User: The target is a YlxR domain-containing protein from Helicobacter.

Target: MMGFLLRKTEIKIRMCVACRMRQPQKDLLRLKSFENQIMEFDGKGRSFYVCGNCLKNGEKKLLKAVSKIKNAPKDTKNIITWIKERSIA

Starting minibinder: SYLLEIEILFSELVRLLPNQHNFLEIVEILIDAAIDDRVTKKNDLDSIRDDIEEHLNDLKENGEVSDKQFKEGKKIIKKMVKKVFKLLN

Predicted complex (target, then binder):
């Protein structure tokens, strides 16, 4: 039987929005979309996640995924630059 | 409990779609994330439901699930997300 909800309490698995690969939450950049802006997750609402590989090597996939997020900003190229700068800083 | 009801609904979905292991894992991950991250807002939960239903629709369009399975699957998914809302509120 596949693992069920809450039986996986030791390691939280999440999915990268860009490549859809599953990884531990701690290995992913955690963000949110609020009022048509992308920001660091602030403890409230729905998160989305980006893996390190997509940050470094997956700009095309990341642009596509961010443009599809509900209430996403229209200028996705500047948003990707912003995300990369925040993850480095 | 609402958590037990969510588990029962997931089991119904597994019985409806026994060969769709990747889809079932996506449902499990997204529902677990909603509960664990305390996604309490209805609009955020509706977004999660819509994402799951889009994955199921892709399966229908690819011929991997029947029209009957698609209709019943959507009903189960809507009930699951509704129970998540009740669990968290």
């Amino acid at each position: 039987m596949m693992g069920f909800l809450l039986r996986k309490t030791e390691i939280k698995i999440r999915m990268c929005v860009a490549c859809r690969m599953r990884q531990p939450q701690k290995d992913l950049l955690r963000l949110k979309s609020f009022e048509n802006q992308i920001m660091e997750f602030d403890g409230k609402g729905r998160s989305f996640y980006v893996c390190g590989n997509c940050l470094k090597n997956g700009e095309k996939k990341l642009l596509k995924a961010v443009s599809k997020i509900k209430n996403a900003p229209k200028d996705t190229k500047n948003i990707i630059t912003w995300i990369k700068e925040r993850s480095i800083a | 409990s609402y958590l037990l009801e969510i588990e029962i609904l997931f089991s119904e979905l597994v019985r409806l779609l026994p060969n769709q292991h990747n889809f079932l894992e996506i449902v499990e991950i997204l529902i677990d994330a909603a509960i664990d991250d305390r996604v309490t807002k209805k609009n955020d939960l509706d977004s999660i439901r819509d994402d799951i239903e889009e994955h199921l629709n892709d399966l229908k369009e690819n011929g991997e699930v029947s029209d009957k399975q698609f209709k019943e699957g959507k009903k189960i998914i809507k009930k699951m997300v509704k129970k998540v809302f009740k669990l968290l509120n």

Every structure and binding outcome here comes from prediction, not measurement. What does S47K do in the binder's third helix?

Expert: Computed binding goes down sharply. Binder S47 hydrogen-bonds to target R46, whereas the lysine design has no reliable docking arrangement. A long, positive side chain probably clashes with this basic patch.

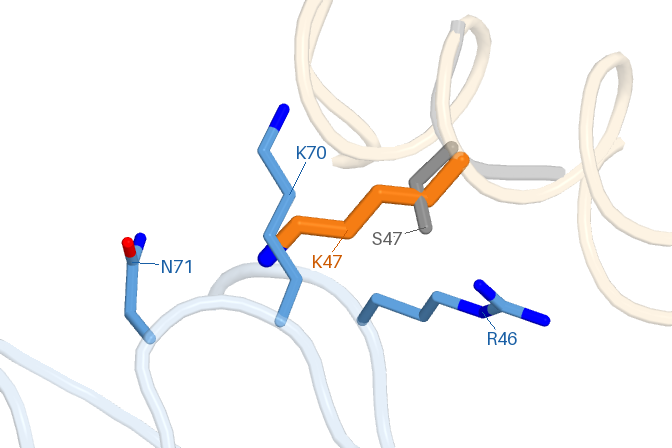
S47K overlaid on the earlier pose near target R46, K70 and N71, with the old side chain gray, the new one orange and target residues blue. Here and below, any dashes link polar atoms that lie close in one sampled model; a bond that most other predictions lack is treated as absent in the text.

User: What about D58E in the same helix?

Expert: Predicted affinity is higher, making this design the incumbent. D58 has no consistent partner, but E58 forms a salt bridge with target R20, presumably because its extra methylene supplies the reach. Binder E7 and I31 also gain contacts with target L5 and F4, respectively.

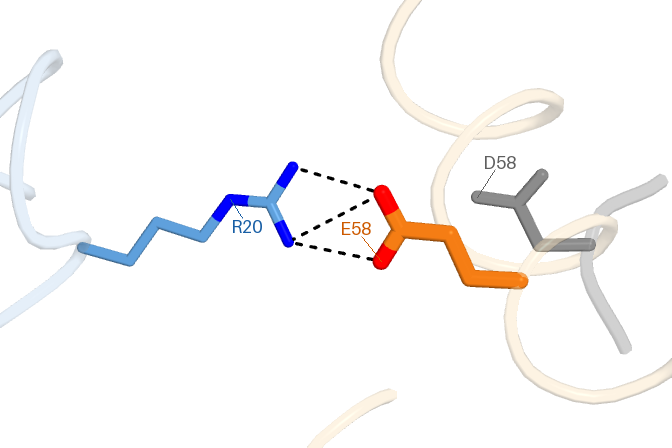
D58E beside target R20.

User: How does F10D fare in the first helix?

Expert: It ranks far lower. Binder F10 rests against target F4, and with aspartate the binder cannot be placed with confidence. Trading an aromatic ring for a charge likely disrupts a hydrophobic anchor.

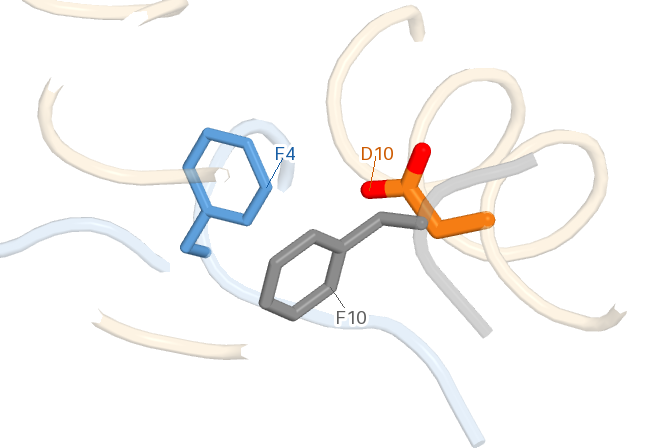
F10D overlaid on the earlier pose beside target F4.

User: And E7M, a turn away?

Expert: This replacement is predicted to diminish binding greatly. E7 touches target G3 and L5 and hydrogen-bonds to the backbone of F4 and L5. Methionine lacks the carboxylate that accepts those bonds, which may explain why no dependable complex emerges.

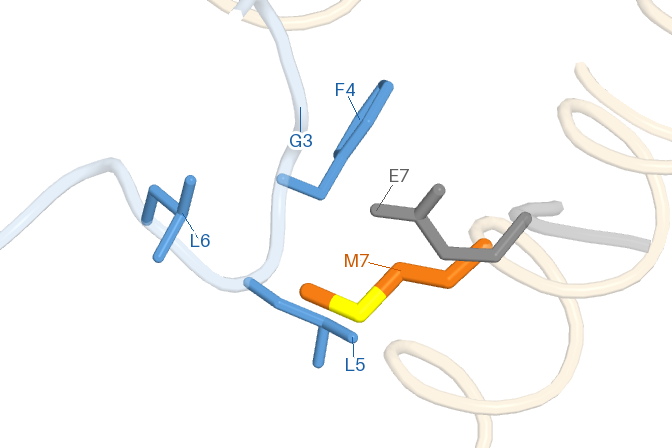
E7M with target G3, F4, L5 and L6.

User: What happens with L30T in the second helix?

Expert: Computed binding goes up, and the incumbent becomes D58E+L30T. Leucine only grazes target R46 and threonine has no lasting contact, so the benefit seems indirect. Binder V39 now meets R46, while binder D37 exchanges its links to target R14 and Y49 for hydrogen bonds to target S47.

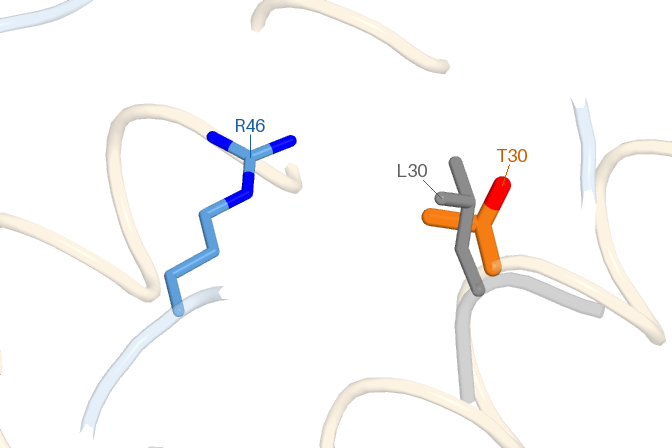
L30T near target R46.

User: How does I48V in the third helix compare?

Expert: It is superior by the score and joins the incumbent. Both side chains lie against target R46, but the smaller valine may let nearby residues settle better. Binder D36 gains a salt bridge to target R30, and binder D37 and I31 contact target F41 and L5, respectively. Binder H55 loses its hydrogen bond to target R20.

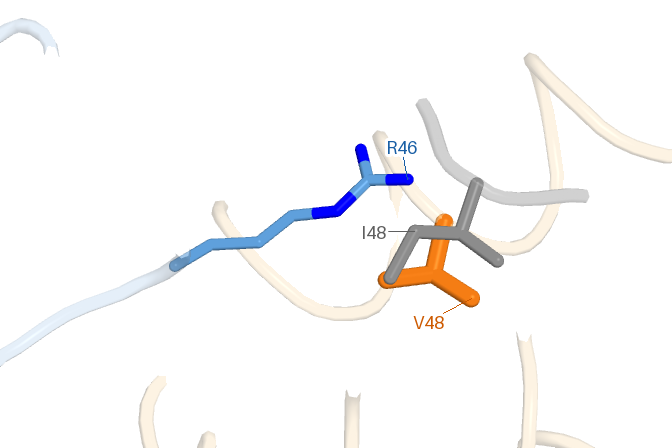
I48V against target R46.

User: What does V39F do in the binder's loop?

Expert: Predicted affinity is much lower. Phenylalanine keeps valine's contact with target R46, but binder L3 and I6 lose their hold on the target's L5–L6 stretch. The bulky ring may shift the whole binder, at a cost that polar contacts regained elsewhere do not offset.

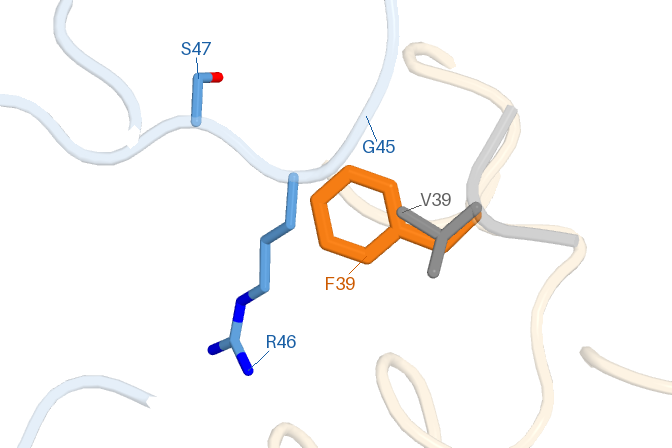
V39F with target G45, R46 and S47.

User: And N43D in the third helix?

Expert: The ranking is essentially unchanged, so the incumbent stays. N43 only brushes target K70, while aspartate forms a salt bridge with it. Binder I31 loses target L5, though, and a new charge pair may add little when water competes for both partners.

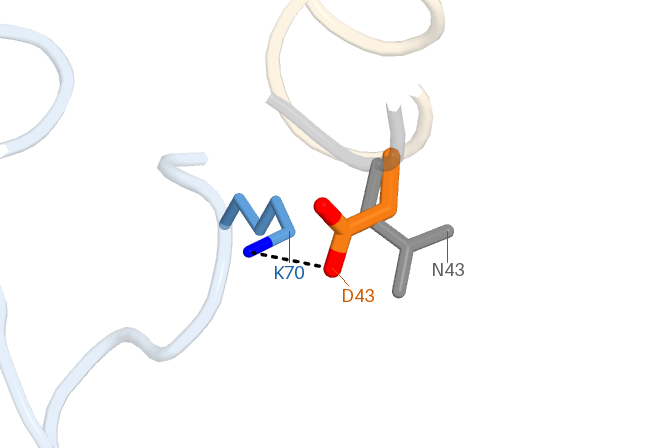
N43D beside target K70.

User: What follows from E58A?

Expert: Computed binding goes down. Alanine gives up the salt bridge to target R20, and binder S47 loses its hydrogen bond to target R46, although binder H55 regains one to R20. Together with D58E, this suggests that position 58 needs both negative charge and reach.

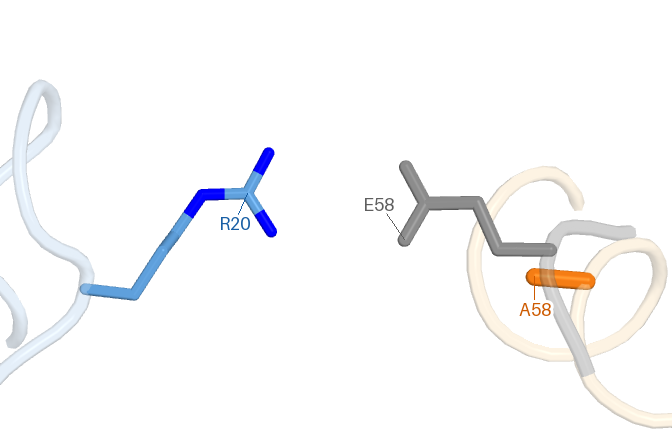
E58A near target R20.

User: How about D36E in the second helix?

Expert: It ranks about level with the incumbent and is not kept. D36 forms salt bridges with target K12, R14 and R30. Glutamate retains the R14 bridge, still touches K12 and adds a hydrogen bond to target Q25, apparently an even trade.

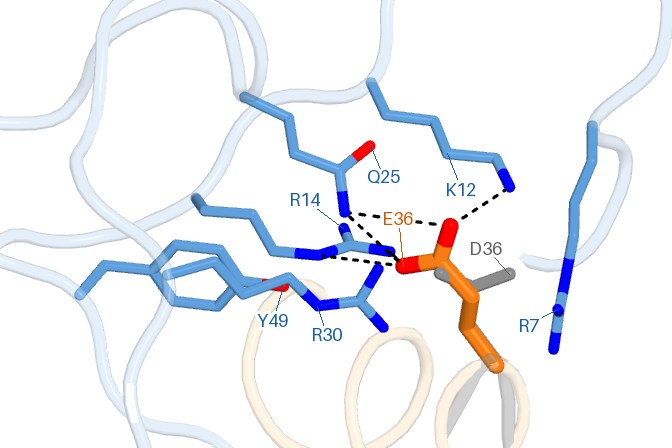
D36E among target K12, R14, Q25 and R30.

User: Where does E7D land?

Expert: Predicted affinity is about the same, and E7 stays. Aspartate loses the contacts with target L5 but still touches G3 and F4 and hydrogen-bonds to the F4 backbone. Given the methionine result, the carboxylate seems to matter more than side-chain length.

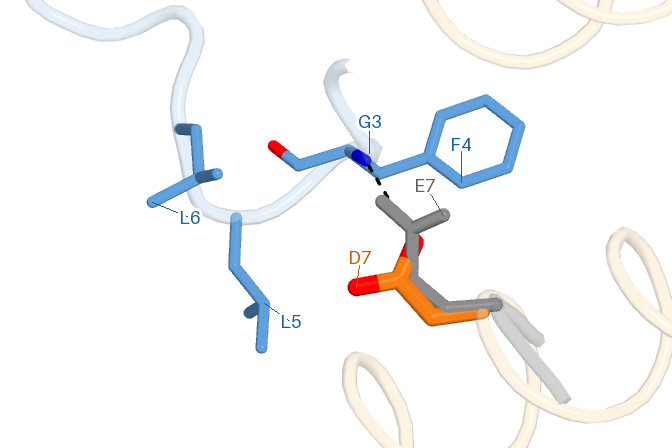
E7D alongside target G3, F4, L5 and L6.

User: What about E28W in the second helix?

Expert: Computed binding holds steady, leaving the incumbent in place. Like glutamate, tryptophan lies against target F4, and it adds packing and a backbone hydrogen bond with target M2. Binder L3, I6 and I31 lose contacts with target L5 or L6, possibly cancelling the gains.

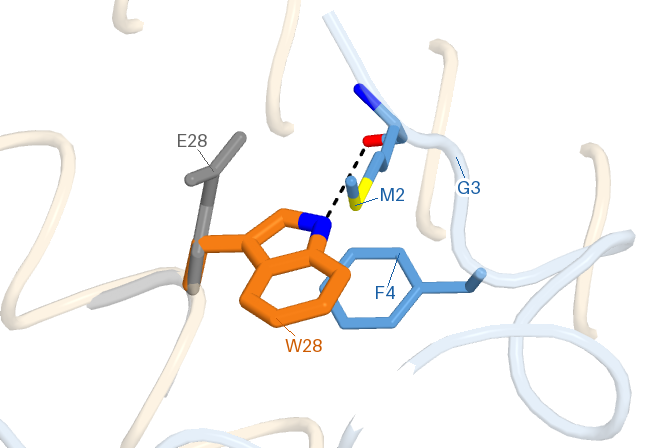
E28W with target M2, G3 and F4.

User: And its neighbor, I29D?

Expert: That design is far inferior by the score. I29 nestles against target I13, R14 and R22. Aspartate keeps I13 and forms salt bridges with target R7 and R22, but loses R14. Arginines have hydrocarbon stems as well as charged tips, and nonpolar packing appears more valuable here than added charge pairs.

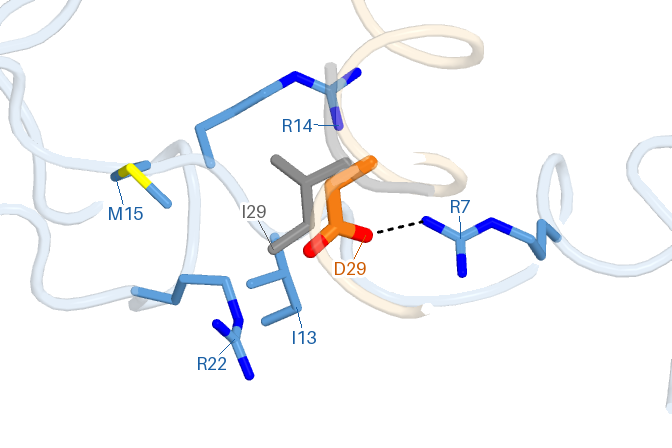
I29D among target R7, I13, R14 and R22.

User: What does I26Q do in that helix?

Expert: It is predicted to diminish binding substantially. Either residue touches target M15, but a polar amide probably suits methionine less well. Binder E7 also loses its hydrogen bond to target F4, and binder D36 and D37 lose target R30 and F41, respectively.

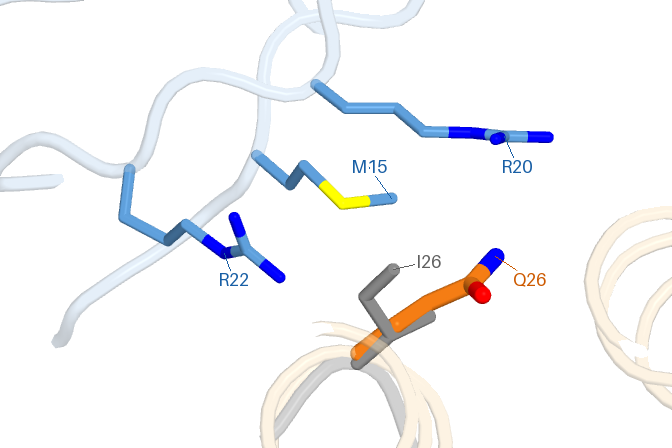
I26Q with target M15, R20 and R22.

User: How does D37P fare, toward that helix's end?

Expert: Computed binding drops steeply. D37 pairs with target R30, rests against F41 and hydrogen-bonds to the side chain and backbone of target S47. Proline cannot supply those polar bonds and may distort the helix, and the prediction finds no convincing way to seat the binder.

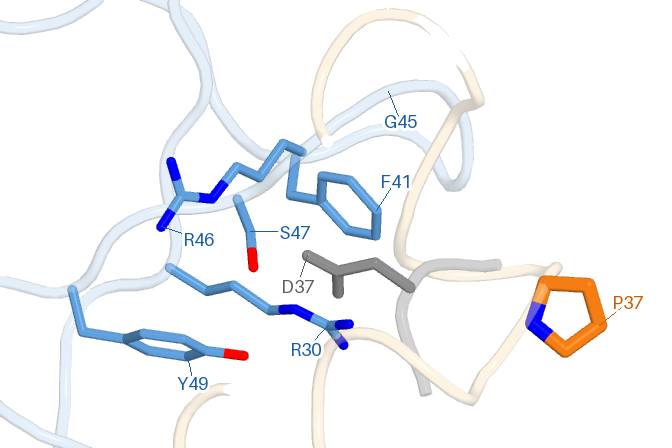
D37P overlaid on the earlier pose near target R30, F41 and S47.

User: What happens with I29Y?

Expert: It ranks lower than the incumbent. Tyrosine preserves contact with target I13 and R22 but, like aspartate, loses R14. Binder S47 also lets go of target R46 and K70. The ring may retain some nonpolar packing, which would explain a smaller penalty than aspartate's.

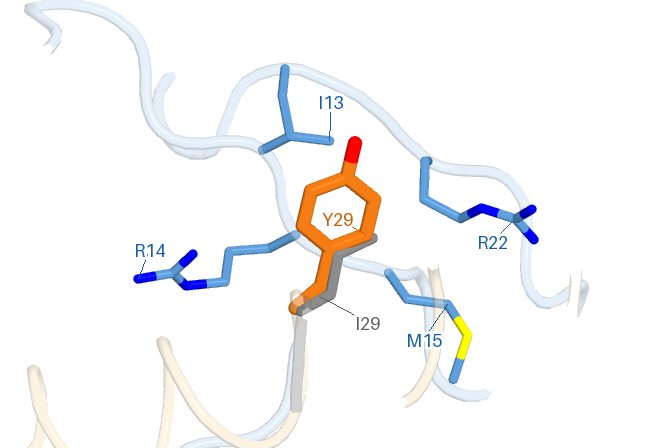
I29Y among target I13, R14, M15 and R22.

User: Which design is best overall?

Expert: D58E+L30T+I48V, whose predicted affinity is far higher than the starting design's and whose interface is modelled with confidence.

Its sequence: SYLLEIEILFSELVRLLPNQHNFLEIVEITIDAAIDDRVTKKNDLDSVRDDIEEHLNELKENGEVSDKQFKEGKKIIKKMVKKVFKLLN

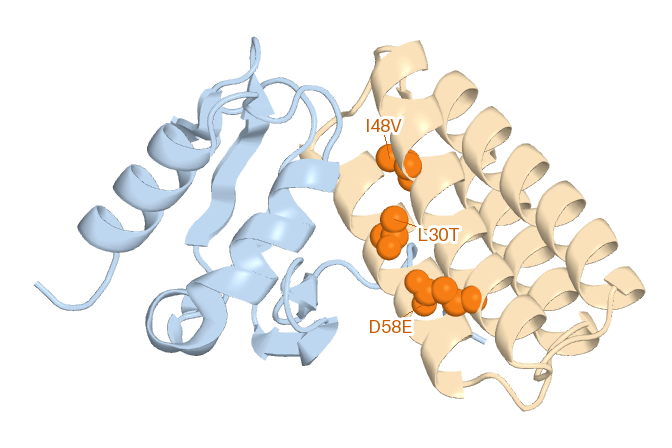
The whole final complex, with the target pale blue, the binder pale orange and the D58E+L30T+I48V side chains as orange spheres.

User: What does this target want from a binder?

Expert: The predictions favor hydrophobic anchors combined with well-placed acids. Binder L3, I6, F10, I31 and I35 cover the target's F4–L6 loop, while an acid of either length at binder position 7 bonds to its backbone. Isoleucine is preferred at position 26, against target M15, and at 29, against target I13, R14 and R22.

The target's arginines call for carboxylates. Binder E25 meets target R22, D32 and D36 meet R14, D36 and D37 meet R30, and D51 meets R46. Position 36 tolerates either acid, whereas 58 favors glutamate for reaching target R20.

Around target R46, the predictions favor compact binder residues: T30, V39, S47 and V48. They disfavor a large ring at 39, lysine at 47, proline at 37, methionine at 7 and polar replacements at 10, 26 or 29. An added salt bridge or hydrogen bond does not by itself ensure higher predicted affinity, particularly when existing packing is lost.